Mutations in a minibinder directed at RadC

A binder for this site on RadC, a DNA repair protein from Gammaproteobacteria, faces a mixed chemical problem: the helical surface interleaves nonpolar side chains, which water solvates poorly, with charged ones, which are costly to bury without a partner. All structures and changes in binding described here come from computation, not measurement.

Target sequence: MATQNYTPAQESVITEALNLIHERATTEDHFITSPSHTFDYFRLFYAGKQDREHFAVMLLDSQHKVLECTVLFSGTIDGAAIYPREIVKAALHANAAAVILAHNHPSGEPKPSTADMRITERINSALALVDIRVLDHVIVGGSCYSFAQSGELPL

Starting binder, 63 residues: MSNENETFSESELEEIADIILEIVDSGASDKEIEEAIAEYIRLIRKGKATVEELREFWRRYRQ

Predicted complex (target, then binder):
């Protein structure tokens, strides 16, 4: 399932589909209920974004209804600069009770780097101070990696 | 005006985020601190405390 080089026409179709899904998620009850639901969402979310790493935050209310999901940081293949203060601001602004973090690896490798583990810990520490839970961090490569399923999510 | 609304102004968000990251970067990690910070944030959202009060709490605690 390597979708590294979409044509512009394919990217347009994917973007349009994601926009429709986003519209339904924001106008209808859209809840994150399982890890596989999360993986399906992010596989589609990143399908048209494999040009570089994009770090996204999904903001959830106390019932895990999706409030929004947006890319906050983008970088080169060697990584993006991630600023936890911007995640704190976004989460407080939306009055989120929980978040799911996500980013893609254009190389296809789903395993987290050491940097991925450190930034996850730092974000978790910051959000814990404002009583917002990090439910997972998902990496999208050729397959999906979940920090929560792998037991690497900080507590 | 919106003195009692349950949203943060942009300046409040900036200041709160600055304080939160100062605490994280200091390495101070204590359940009582975390509970106090969370309570201050809830009060500020309701207009019943100010960001300056949160900043003073942190300033005094870290000394």
């Amino acid at each position: 399932m390597a979708t590294q080089n979409y044509t512009p026409a394919q990217e347009s179709v994917i973007t349009e589909a994601l926009n429709l899904i986003h519209e339904r998620a924001t106008t209808e009850d859209h809840f994150i209920t399982s890890p596989s639901h999360t993986f399906d969402y992010f596989r589609l979310f990143y399908a048209g974004k494999q040009d570089r790493e994009h770090f996204a935050v999904m903001l959830l209310d106390s019932q895990h209804k999706v409030l929004e999901c947006t890319v906050l940081f983008s970088g080169t293949i060697d990584g993006a600069a991630i600023y936890p203060r911007e995640i704190v601001k976004a989460a407080l602004h939306a009055n989120a009770a929980a978040v799911i973090l996500a980013h893609n690896h254009p190389s296809g490798e789903p395993k987290p780097s050491t940097a991925d583990m450190r930034i996850t810990e730092r974000i978790n520490s910051a959000l814990a101070l404002v009583d917002i839970r990090v439910l997972d961090h998902v990496i999208v490569g050729g397959s999906c990696y979940s920090f929560a399923q792998s037991g690497e999510l900080p507590l | 005006m919106s003195n009692e609304n349950e949203t943060f102004s942009e300046s409040e968000l900036e200041e709160i985020a600055d304080i939160i990251l100062e605490i994280v970067d200091s390495g101070a990690s204590d359940k009582e601190i975390e509970e106090a910070i969370a309570e201050y944030i809830r009060l500020i959202r309701k207009g019943k405390a100010t960001v300056e009060e949160l900043r003073e709490f942190w300033r005094r605690y870290r000394q």

The binder's first helix lies across the target from Leu92 to Arg122, and its second passes Leu129, Asp131 and Asn95. Each mutant is built on and compared with the template, the best design up to that point.

Arg59Glu makes predicted binding stronger. Neither side chain at this position in the binder's third helix steadily touches the target, so contacts do not explain the gain. The mutation enters the template.

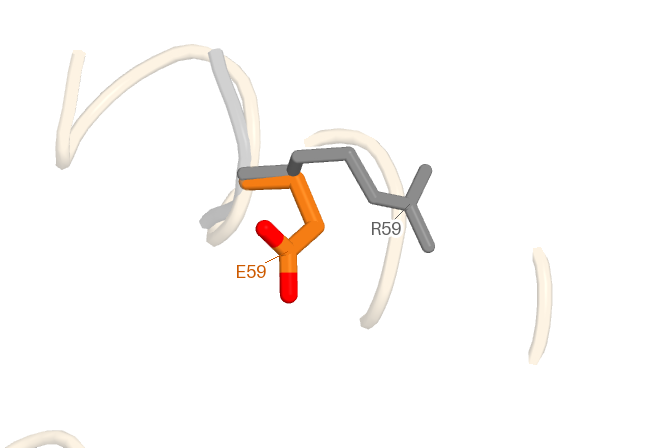
Arg59Glu, with the old side chain gray and the new one orange; target residues, blue in these close-ups, are too distant to appear here. Dashes in these pictures mark polar contacts in a single prediction; a bond that most other predictions lack is treated as absent in the text.

For Ala17Ile/Glu22Ser, computed target binding is greatly diminished. Ala17, in the first helix, lies against the target's Arg85 and Lys89. Isoleucine also reaches Val88, but the binder's Glu14 and Leu21 lose contacts, while position 22 stays off the interface. Crowding at position 17 is a plausible cause, though the mutations are not separated.

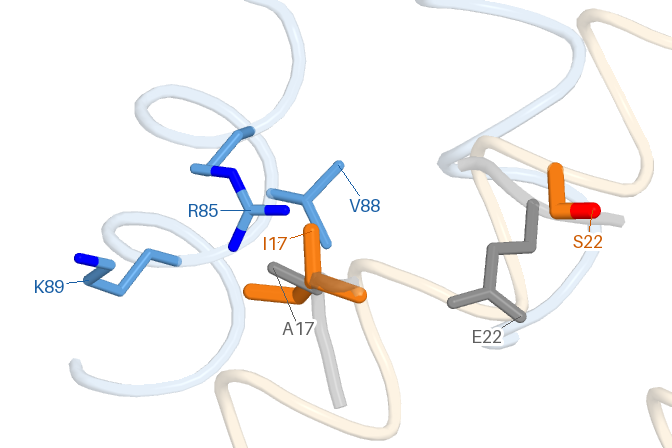
Ala17Ile/Glu22Ser with target residues Arg85, Val88 and Lys89.

Glu14Gln/Arg45Leu is likely to be highly detrimental to binding. Glutamine replaces the first helix's salt bridges to the target's Arg85 and Lys89 with a hydrogen bond to Lys89. In the second helix, leucine touches the target's Leu92 but cannot reproduce arginine's hydrogen bonds to the Leu92 backbone and Asn95. Either polar loss could contribute.

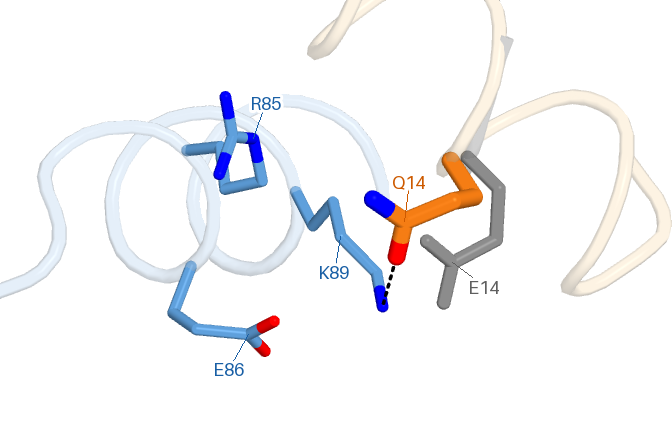
Glu14Gln with target residues Arg85, Glu86 and Lys89.

Compared with the template, the binder carrying Ala17Phe/Arg45Ser shows a large loss of predicted affinity. No reliable bound arrangement emerges, so its contacts are unknown. A ring may not fit where alanine meets the target's Arg85 and Lys89, and serine is probably too short to replace Arg45.

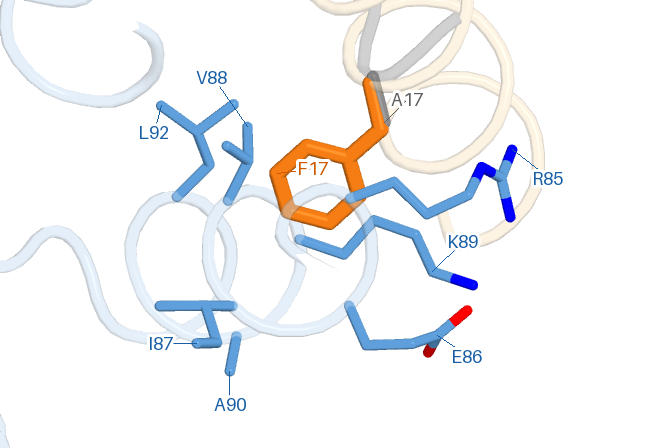
Ala17Phe, laid onto the earlier design's pose, with target residues Arg85 through Ala90 and Leu92.

Glu14Leu likely yields a much poorer binder. Leucine still rests against the target's Lys89, but the salt bridges to Arg85 and Lys89 disappear, along with a backbone hydrogen bond to Arg85. This single mutation suggests that nonpolar contact cannot substitute for a carboxylate between these basic residues.

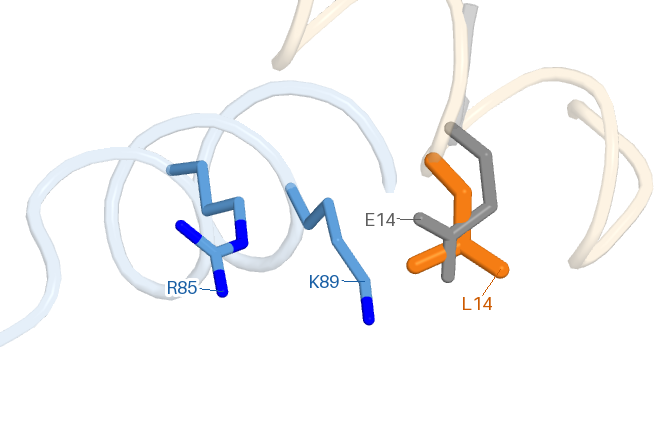
Glu14Leu with target residues Arg85 and Lys89.

With Ala38Thr, the binder is expected to bind about as well as before. Alanine in the second helix only grazes the target's Leu129 and Asp131, whereas threonine settles against Asp131. The added contact brings no evident benefit, and the template keeps alanine.

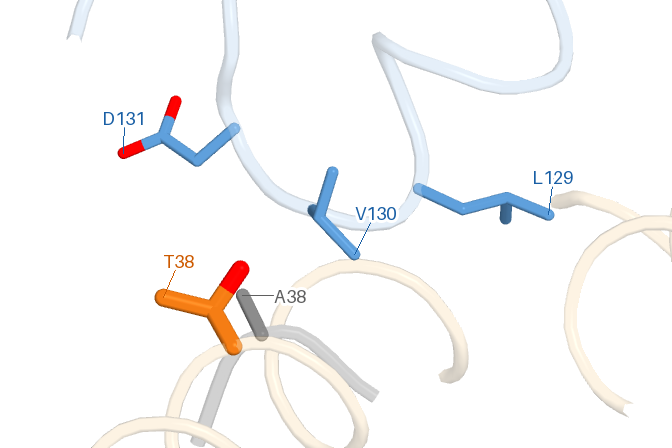
Ala38Thr with target residues Leu129, Val130 and Asp131.

Leu21His makes modelled binding much weaker. Leucine in the first helix covers the target's Pro84 and Arg85; histidine leaves both and only brushes Arg122. The binder's Glu10 and Ile41 also lose their contacts with Lys89 and Val130, respectively. A rigid, polar ring appears ill suited to this spot.

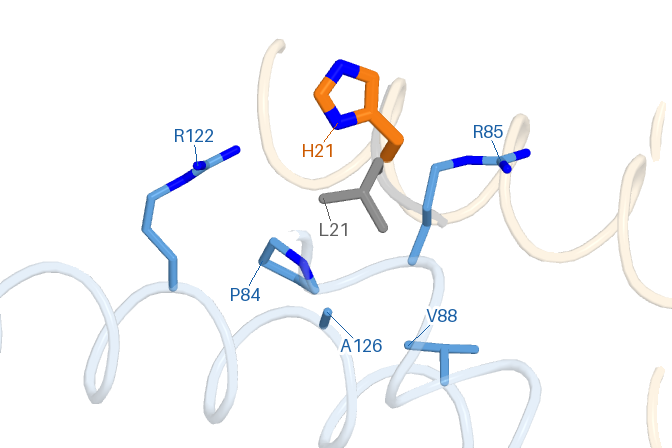
Leu21His with target residues Pro84, Arg85, Val88, Arg122 and Ala126.

In the Ile20Tyr mutant, predicted target binding is sharply reduced. Isoleucine on the first helix nestles among the target's Ala126, Leu129 and Val130, whereas the tyrosine mutant cannot be placed on the target with confidence. This nonpolar patch probably lacks room for a large ring and its hydroxyl.

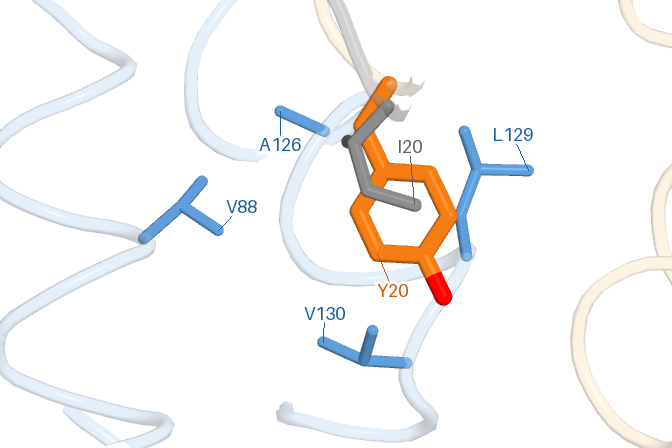
Ile20Tyr with target residues Val88, Ala126, Leu129 and Val130.

Leu13Met/Arg45Val is likely to harm binding severely. Leu13, early in the first helix, spans the target's Lys89, Leu92 and His93, but methionine retains only His93. Valine gives up the hydrogen bonds of Arg45 and makes no lasting contact. The binder's Ile16 moves against Leu92, apparently without making up for these losses.

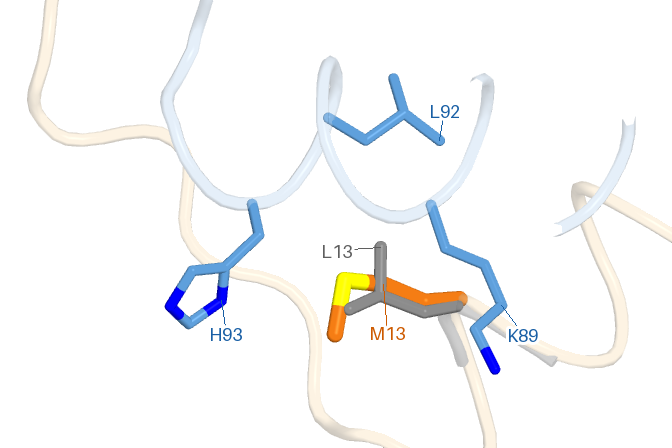
Leu13Met with target residues Lys89, Leu92 and His93.

Relative to the template, Ile16Tyr/Ala17Gln shows a steep drop in computed affinity. Ile16 only skims the target's Leu92, and Ala17 sits close against Arg85 and Lys89; the mutant has no dependable bound model. Every enlargement of Ala17 thus fares badly, consistent with tight space, although each comes with a second mutation.

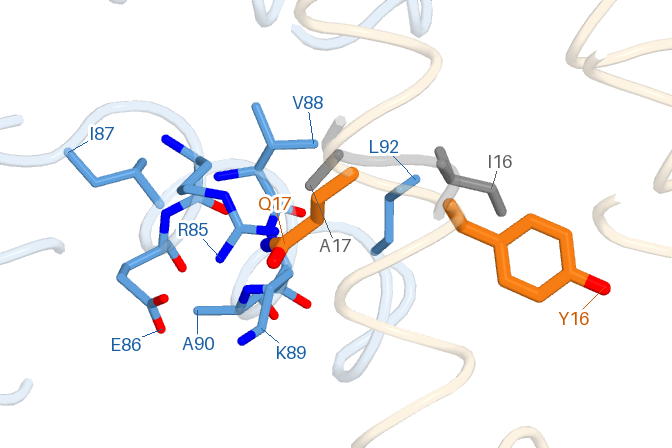
Ile16Tyr/Ala17Gln, laid onto the earlier design's pose, with target residues Arg85 through Ala90 and Leu92.

Asp25Asn likely gives a poorer binder than the template. Near the end of the first helix, the salt bridge to the target's Arg122 becomes a hydrogen bond. Because the two side chains are nearly the same size, the lost charge is the probable cause.

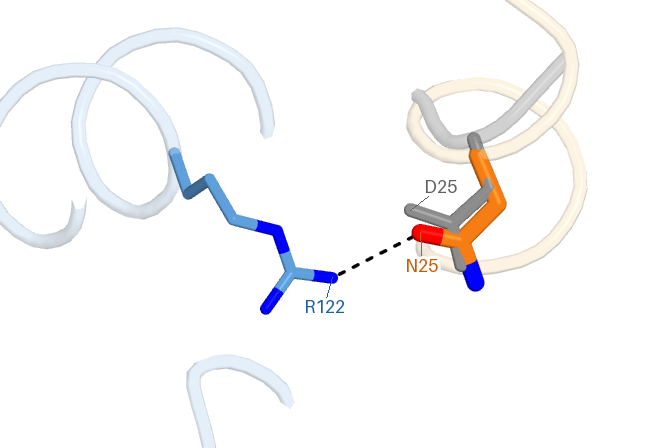
Asp25Asn with target residue Arg122.

As for Val24Ser/Arg45Gln, the binder is predicted to bind worse. Valine in the first helix touches the target's Ser125 and Ala126, while the smaller, polar serine keeps only Ala126. Glutamine preserves a hydrogen bond to Asn95 but not to the Leu92 backbone, and the binder's Ile37 leaves Leu129. The cost cannot be assigned to either mutation alone.

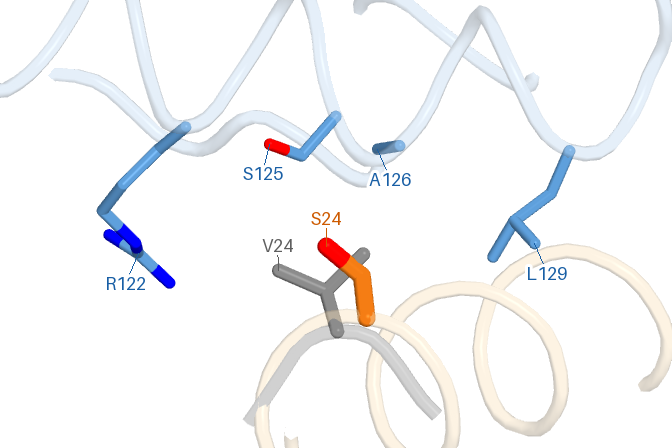
Val24Ser with target residues Arg122, Ser125, Ala126 and Leu129.

Ser29Val strengthens predicted binding. Serine, in the loop between the binder's first and second helices, makes no stable target contact, while valine just reaches Leu129. It may extend the nonpolar cover over that leucine, though so light a touch is an uncertain explanation. Val29 joins Glu59 in the template.

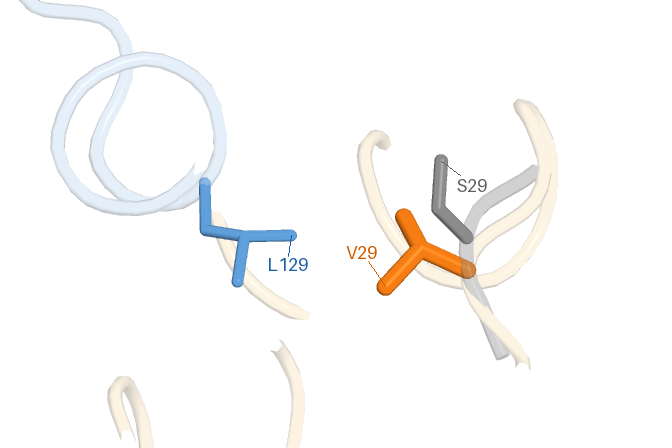
Ser29Val with target residue Leu129.

For Glu10Phe/Glu34His, modelled target binding is essentially preserved. Phenylalanine, early in the first helix, forfeits a salt bridge to the target's Lys89 and finds no replacement. Histidine in the second helix maintains contact with Leu129 and adds hydrogen bonds to Asp131 and the Ala128 backbone, while the binder's Val29 draws closer to Leu129. The effects may cancel or may each be small; neither mutation is retained.

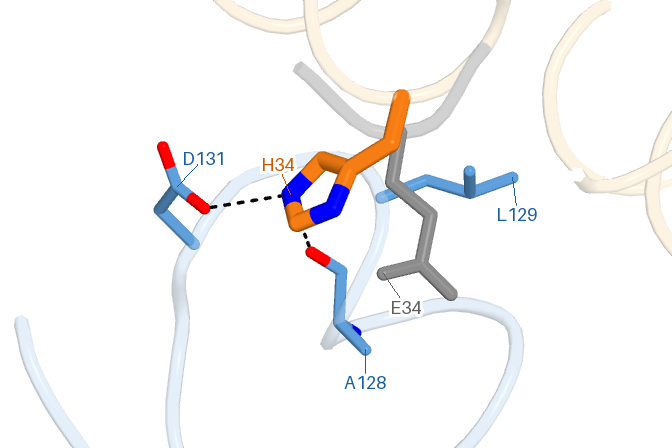
Glu34His with target residues Ala128, Leu129 and Asp131.

Glu14Asp/Ile16Val is likely detrimental to binding. Aspartate keeps the salt bridges to the target's Arg85 and Lys89 but no longer lies against Lys89, and the binder's Ile20 loses Val130. Valine, like isoleucine, scarcely meets Leu92. Glutamate's length may therefore matter alongside its charge, although an effect of Val16 cannot be excluded.

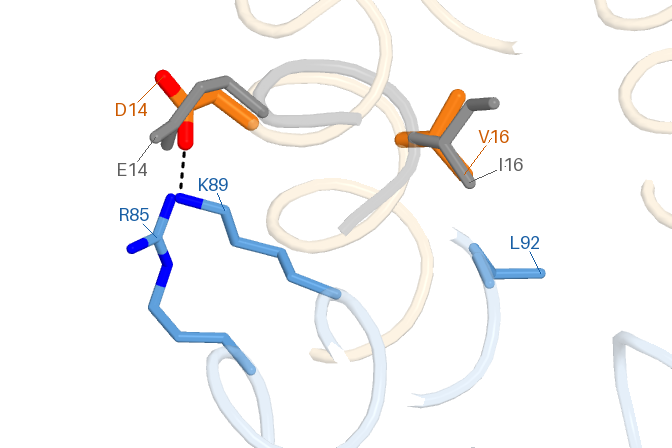
Glu14Asp/Ile16Val with target residues Arg85, Lys89 and Leu92.

In comparison with the template, the binder carrying Leu21Met/Ile33Leu shows a gain in predicted affinity. Methionine, nonpolar and flexible, keeps the contacts with the target's Pro84 and Arg85 that histidine loses. Position 33, in the second helix, stays clear of the target, and the binder's Glu10 loses its salt bridge to Lys89. These contacts neither explain the gain nor single out one mutation. Both pass into the template.

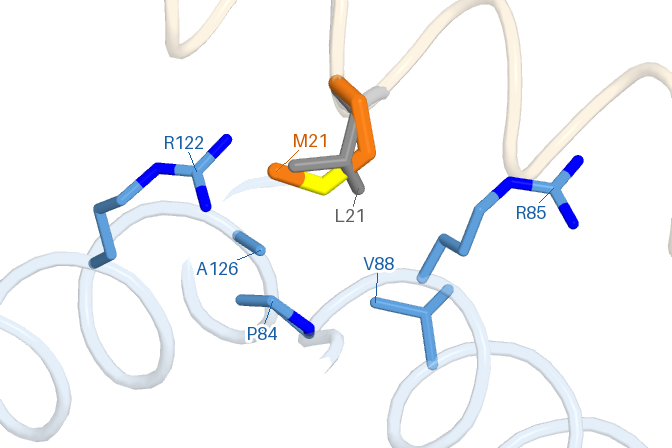
Leu21Met with target residues Pro84, Arg85, Val88, Arg122 and Ala126.

Ile23Arg is expected to be a weaker binder. Both side chains reach the target's Leu129 from the first helix, but with arginine the binder's Ile20 loses Val130, Ile37 loses Leu129, and Arg45 loses its hydrogen bond to the Leu92 backbone. A long, charged side chain seems to unsettle this nonpolar cluster.

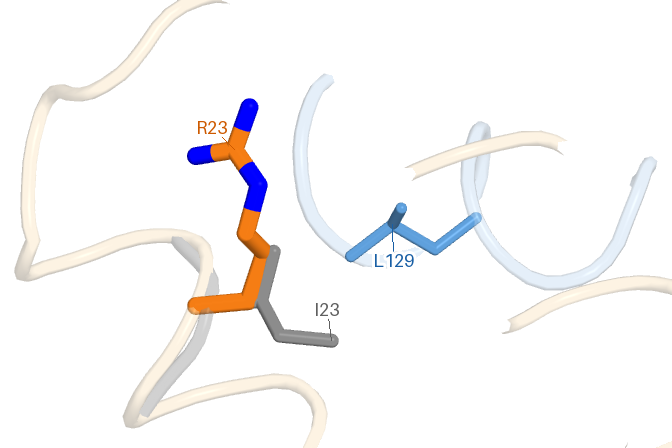
Ile23Arg with target residue Leu129.

With Glu34Arg, modelled binding ends up about the same as before. Arginine, like glutamate, leans on the target's Leu129, presumably through its methylene groups. Together with the histidine mutant, this suggests that charge matters little here. The template keeps Glu34.

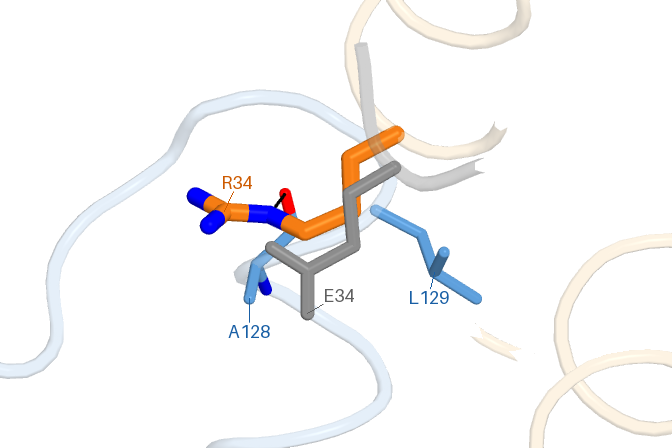
Glu34Arg with target residues Ala128 and Leu129.

The best design overall is Leu21Met/Ser29Val/Ile33Leu/Arg59Glu. It is predicted to bind far better than the starting binder, with a confidently modelled interface.

Final binder: MSNENETFSESELEEIADIIMEIVDSGAVDKELEEAIAEYIRLIRKGKATVEELREFWERYRQ

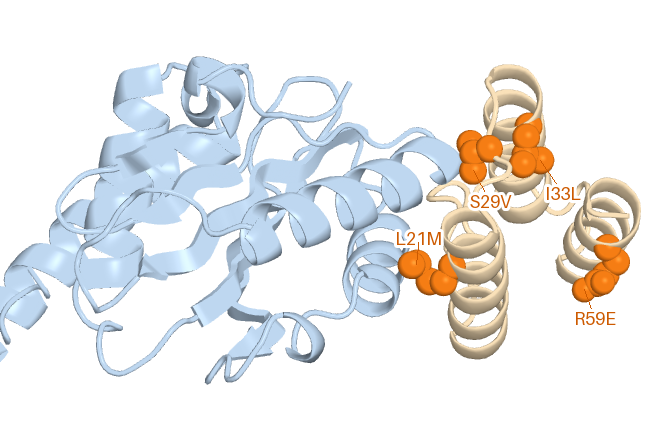
The final complex, with the target pale blue, the binder pale orange and side chains that differ from the start as orange spheres.

For this target, the predictions favor a first helix that combines acidic and aliphatic side chains. The binder's Glu14 pairs with the target's Arg85 and Lys89, and Asp25 with Arg122; neutral replacements fare worse at both positions. Ile20 and Ile23 cover the patch around the target's Leu129, and position 21 suits methionine or leucine against Pro84 and Arg85. Double mutants argue less directly for keeping a small Ala17, Leu13 beside the target's Leu92, Val24 over Ala126, and Arg45 as a hydrogen-bond donor to Leu92 and Asn95. The binder's Asp18 and Arg42 form salt bridges to Arg85 and Asp131, respectively, but remain untested.

The predictions disfavor rings at binder positions 20 and 21, arginine at 23 and, more tentatively, added bulk at 17. Positions 34 and 38 tolerate the replacements tried, while the computed gains come with Val29 at the rim, Glu59 away from the interface, and Met21 paired with Leu33, all of which leave the central contacts in place.